Biochemist: How does a binder grip a helix and loop where greasy side chains lie among charges and exposed backbone? The site is on the DNA binding domain of a methylated-DNA-[protein]-cysteine S-methyltransferase family protein from Oceanospirillales.

Target: MESDWKTQLYTLLDALPPDRVISYGGLAQQLDGVNARMVARAMANLPQGTTLPWHRVIRSDGQLADHAGAAEQRARLLADGILLQGNRVPKGYFL

Starting nanobody: EVQLVESGGGLVQAGGSLRLFCAASGFTLSDYFVAWLRQAPGKRREWVAMIDDRGTTAYADSVKDRFTISRDNAKNTVSLQMNSLKPEDTAIYFCAAQDLKVSSSKKPNVHWGQGTQVTVSS

Structural biologist: None of these binders has been made or assayed; structures and binding effects alike are predictions. Numbering runs sequentially along each chain, not by an antibody scheme. The starting nanobody is our first reference, meaning the best design so far, on which each new design is built. Its framework residues L37, W47 and W112 lie against the target helix that carries A75, L78 and A79, while CDR3 follows the adjoining loop.

Biochemist: Binder F33 in CDR1 rests on target R74 and A75, and M50 in CDR2 on target A71 and A75. Would F33->N with M50->Q change binding?

Structural biologist: Yes, it is predicted to weaken, and no reliable pose emerges. Polar amides probably cover these helix alanines poorly, though the two effects can't be separated.

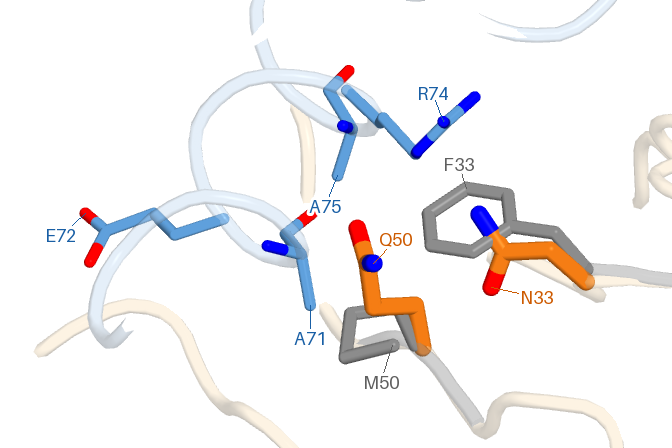
F33->N and M50->Q laid onto the reference pose, with old side chains gray, new ones orange, and target A71, E72, R74 and A75 blue. These views use one predicted model apiece and draw its polar contacts as dashes; only those that persist from model to model count as bonds in the text.

Biochemist: In CDR3, A96 touches target L78 and L100 touches target R74. Does A96->F with L100->I bind more tightly or more loosely?

Structural biologist: Neither, by prediction. F96 reaches target L83 as well as L78, and I100 stays on R74. Binder R44 also loses its closeness to the like-charged target R56. The ring apparently fits, but the pair brings no net benefit.

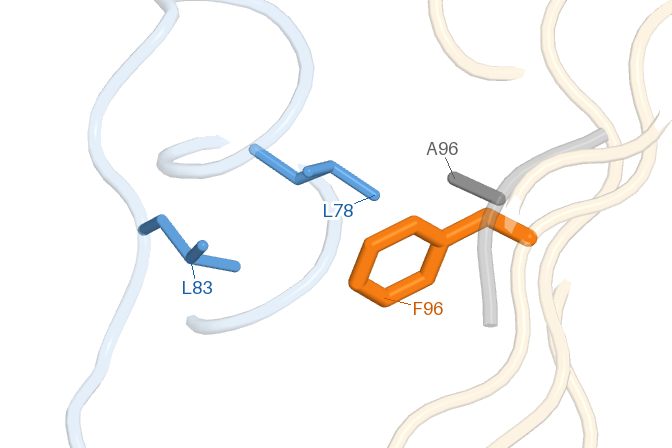
A96->F beside target L78 and L83.

Biochemist: V102 in CDR3 only grazes target G86. What's the likely effect of V102->P?

Structural biologist: Likely no real change. The proline has no lasting target contact here, and the valine presumably offers little to lose.

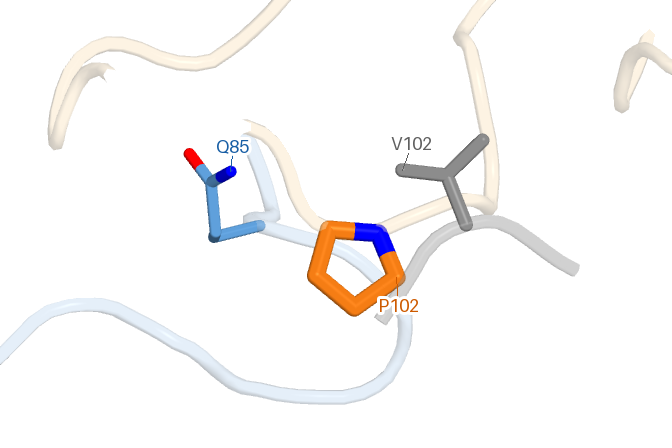
V102->P with target Q85.

Biochemist: The backbone of CDR3's K106 hydrogen-bonds to target Q85. What happens with K106->S?

Structural biologist: Binding probably stays level. Serine keeps that bond, which seems not to need the lysine side chain. Binder R44 again sits clear of target R56, without evident benefit.

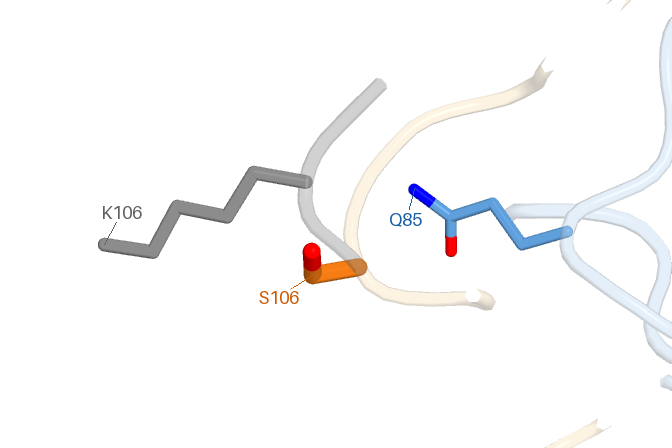
K106->S beside target Q85.

Biochemist: Q98 in CDR3 hydrogen-bonds to the backbone of target L84, while binder V102 skims G86. Would Q98->I with V102->Y bind any differently?

Structural biologist: Yes, far more weakly in the model, with no dependable pose. Isoleucine's side chain cannot form that hydrogen bond, but the bulky tyrosine could also be responsible.

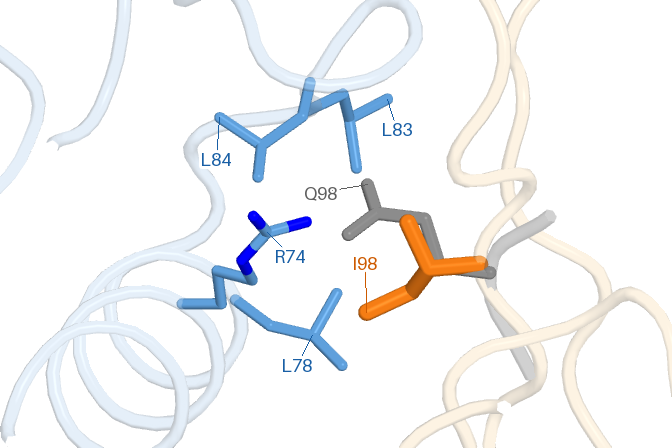
Q98->I with target R74, L78, L83 and L84.

Biochemist: Binder A96 sits against target L78, and K106 bonds through its backbone to target Q85. Is binding tighter or looser with A96->K and K106->R?

Structural biologist: Much looser, as predicted, and the binder's placement is uncertain. Burying a charge against leucine is a plausible cost, although the arginine isn't examined alone.

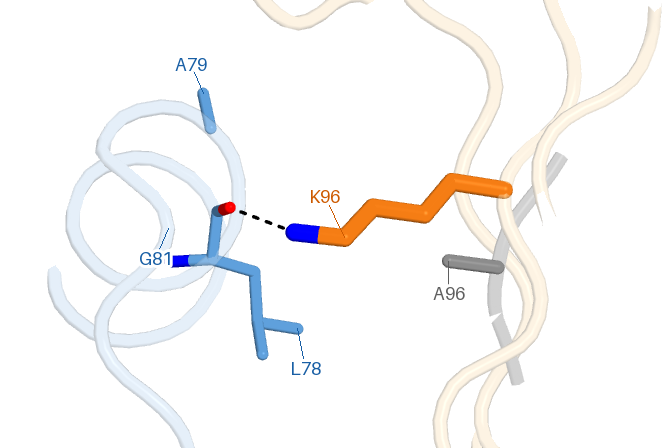
A96->K with target L78, A79 and G81.

Biochemist: In CDR3, S105 makes a backbone hydrogen bond to target Q85, which K107 only brushes. What should we expect from S105->L with K107->L?

Structural biologist: Likely about the same binding. L105 keeps the bond and L107 remains marginal, so the added hydrophobic surface seems to find little to cover.

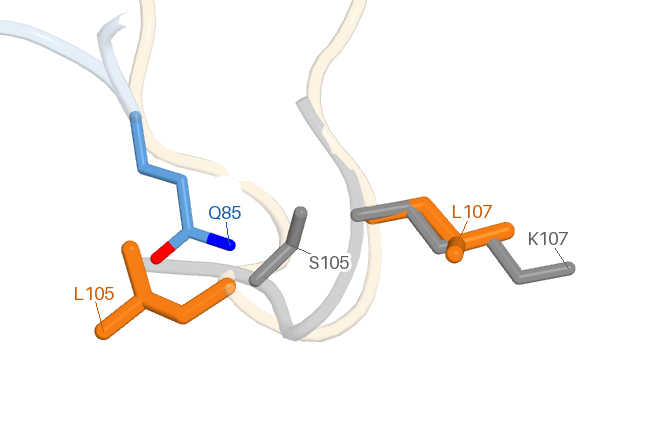
S105->L and K107->L near target Q85.

Biochemist: Binder M50 covers target A71 and A75, and P108 in CDR3 leans on target L83. What happens when the binder carries M50->E and P108->I?

Structural biologist: Binding probably deteriorates, with no trustworthy pose. A carboxylate may suit the alanines poorly, or losing proline may loosen CDR3.

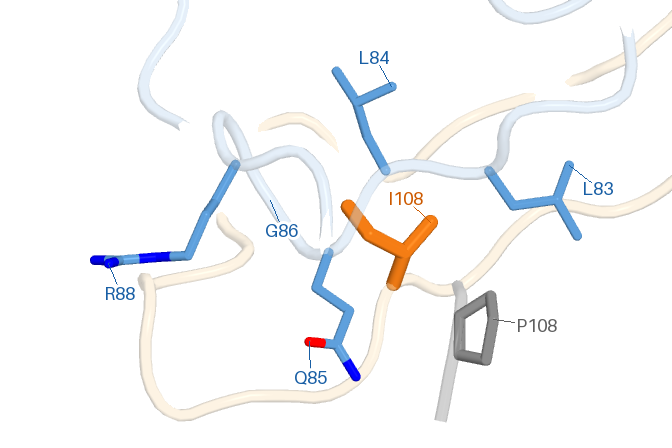
P108->I laid onto the reference pose, with target L83, L84, Q85, G86 and R88.

Biochemist: Binder Q98 bonds to the target's L84 backbone, and V110 in CDR3 contacts target L83. Would Q98->W with V110->L make a difference?

Structural biologist: Yes, predicted binding is far weaker, and no pose is convincing. Both side chains grow, so crowding is possible, as is loss of the glutamine's hydrogen bond.

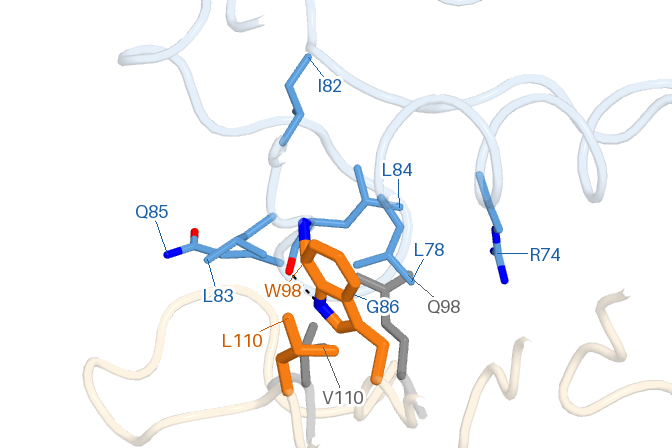
Q98->W and V110->L with target R74, L78 and I82 through G86.

Biochemist: Binder K106 has its backbone bond to target Q85, while N109 in CDR3 has no consistent partner. Does K106->Q with N109->I tighten or loosen binding?

Structural biologist: Neither; it is expected to bind about as well. The backbone bond survives, I109 makes no steady contact, and binder R44 is no longer near target R56. Neither side chain appears to matter much here.

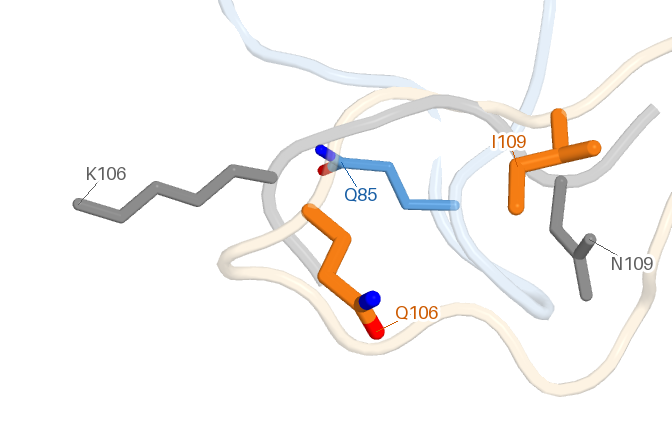
K106->Q and N109->I with target Q85.

Biochemist: A35 in CDR1 just reaches target A75 and L78. What's the likely effect of A35->W, together with K106->L at that backbone contact with target Q85?

Structural biologist: Likely a large loss, without a settled pose. Tryptophan may be too big for the space beside the helix. Position 106 tolerates serine and glutamine, but that doesn't clear leucine.

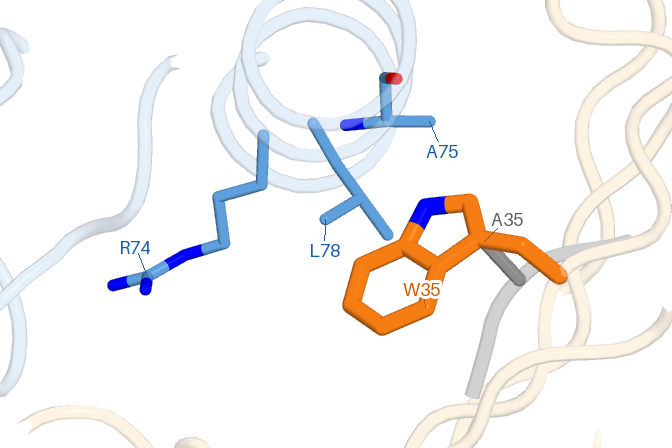
A35->W with target R74, A75 and L78.

Biochemist: Binder K106 bonds to target Q85 and K107 lightly touches it. What happens with K106->G and K107->E?

Structural biologist: Binding probably improves, and this design becomes the reference. G106 keeps the backbone bond, while E107 has no stable target contact. The contacts don't explain the gain; altered loop flexibility or reduced positive charge might.

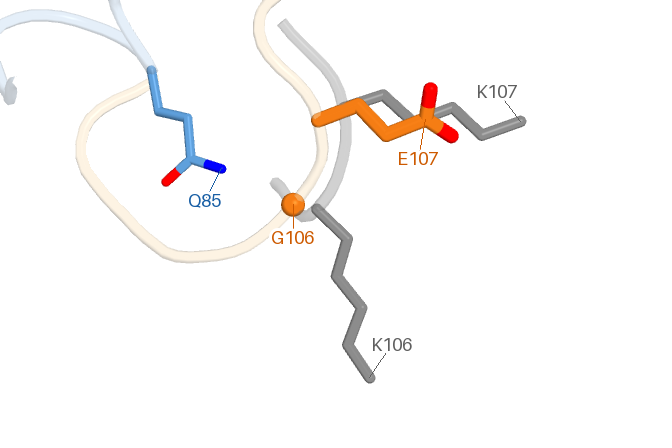
K106->G and K107->E with target Q85.

Biochemist: In this reference, R54 in CDR2 has no regular target contact, and binder V102 grazes target Q85 and G86. Would R54->K with V102->P alter binding?

Structural biologist: Yes, it is predicted to strengthen, and both mutations carry forward. K54 still lacks a partner, but P102 settles on target G86, and binder S103 gains a backbone hydrogen bond to target Q85. Proline may help shape the loop now containing G106 and E107. It makes no real difference in the starting design, however, and K54 could contribute.

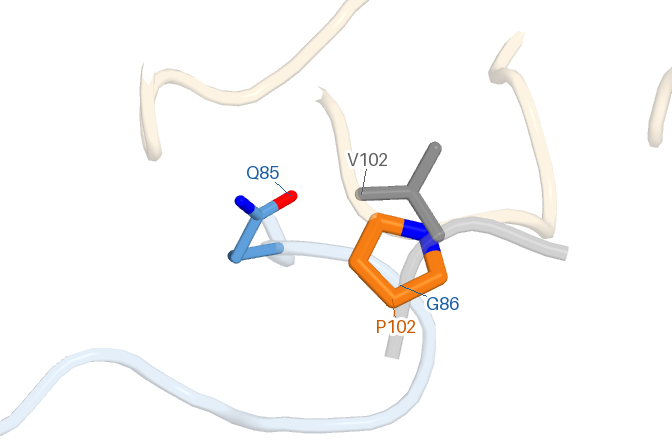
V102->P with target Q85 and G86.

Biochemist: Binder F33 lies on target R74 and A75, and binder A96 on target L78. Is the design with F33->W and A96->M tighter or looser?

Structural biologist: Far looser in the prediction, with no clear placement. The larger pair may crowd the helix, though phenylalanine's earlier fit at 96 argues against size alone being the problem there.

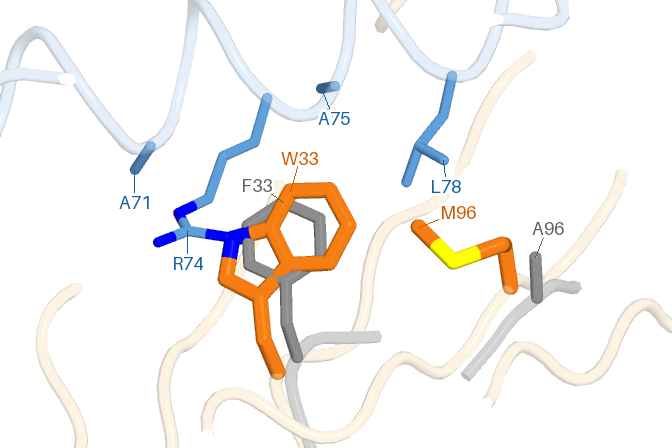
F33->W and A96->M with target A71, R74, A75 and L78.

Biochemist: In the current reference, binder Q98 hydrogen-bonds to target R74. What is Q98->L likely to do?

Structural biologist: It likely causes a large loss. L98 rests against target L84, but the hydrogen bond goes, as do the contacts of binder P102 with target G86 and binder P108 with target L84. This single mutation suggests that packing cannot replace a polar group here.

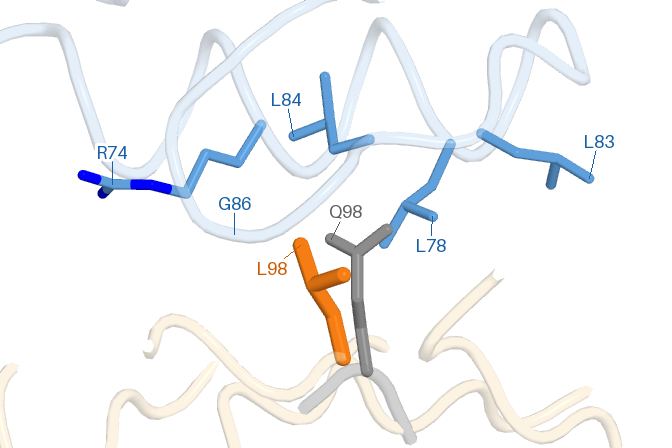
Q98->L with target R74, L78, L83, L84 and G86.

Biochemist: Starting from that same glutamine bonded to target R74, what happens with Q98->E?

Structural biologist: Binding probably improves, giving a new reference. E98 forms a salt bridge with target R74 and a hydrogen bond to the L84 backbone. Binder F33 now also reaches target L78, and the backbone of binder D99 bonds to R74. Glutamate plausibly keeps glutamine's reach while adding a complementary charge.

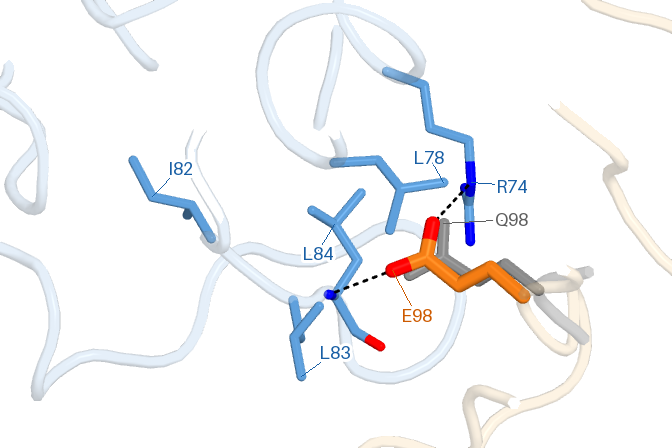
Q98->E with target R74, L78, I82, L83 and L84.

Biochemist: Which design comes out best overall?

Structural biologist: That one, carrying R54->K, Q98->E, V102->P, K106->G and K107->E. It is predicted to bind far better than the start, with moderate confidence in the modelled interface.

Final nanobody: EVQLVESGGGLVQAGGSLRLFCAASGFTLSDYFVAWLRQAPGKRREWVAMIDDKGTTAYADSVKDRFTISRDNAKNTVSLQMNSLKPEDTAIYFCAAEDLKPSSSGEPNVHWGQGTQVTVSS

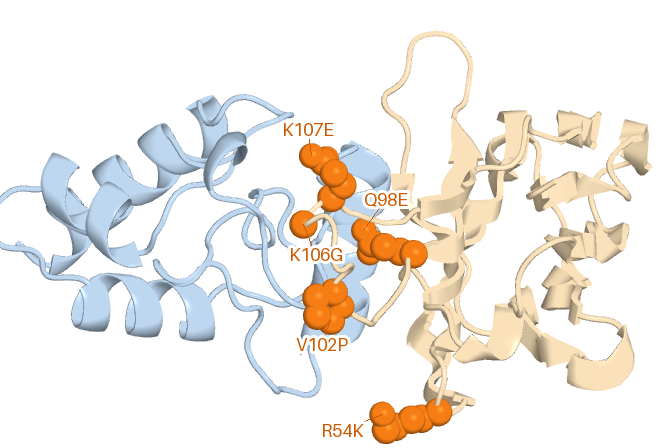
The whole final complex, with the target pale blue, the binder pale orange, and side chains that differ from the start as orange spheres.

Biochemist: So what does this target want from a binder?

Structural biologist: The predictions favor a hydrophobic face with a well-placed acid. Binder F33, L37, W47, M50, A96 and W112 cover the target helix around A75 and L78, while P108 and V110 cover target L83. Glutamate at 98 links target R74 to the L84 backbone, and is the only gain traced to a single mutation. In the framework, R44 pairs with target D80 and R45 bonds to the A79 backbone, though neither is varied.

Along target Q85 and G86, the predictions favor backbone hydrogen bonding, finally through binder S103, from a loop carrying P102, G106 and E107. They disfavor leucine at 98 and, on the weaker evidence of paired mutations, other hydrophobic residues there, polar or charged replacements in the hydrophobic face, and tryptophan at 33 or 35.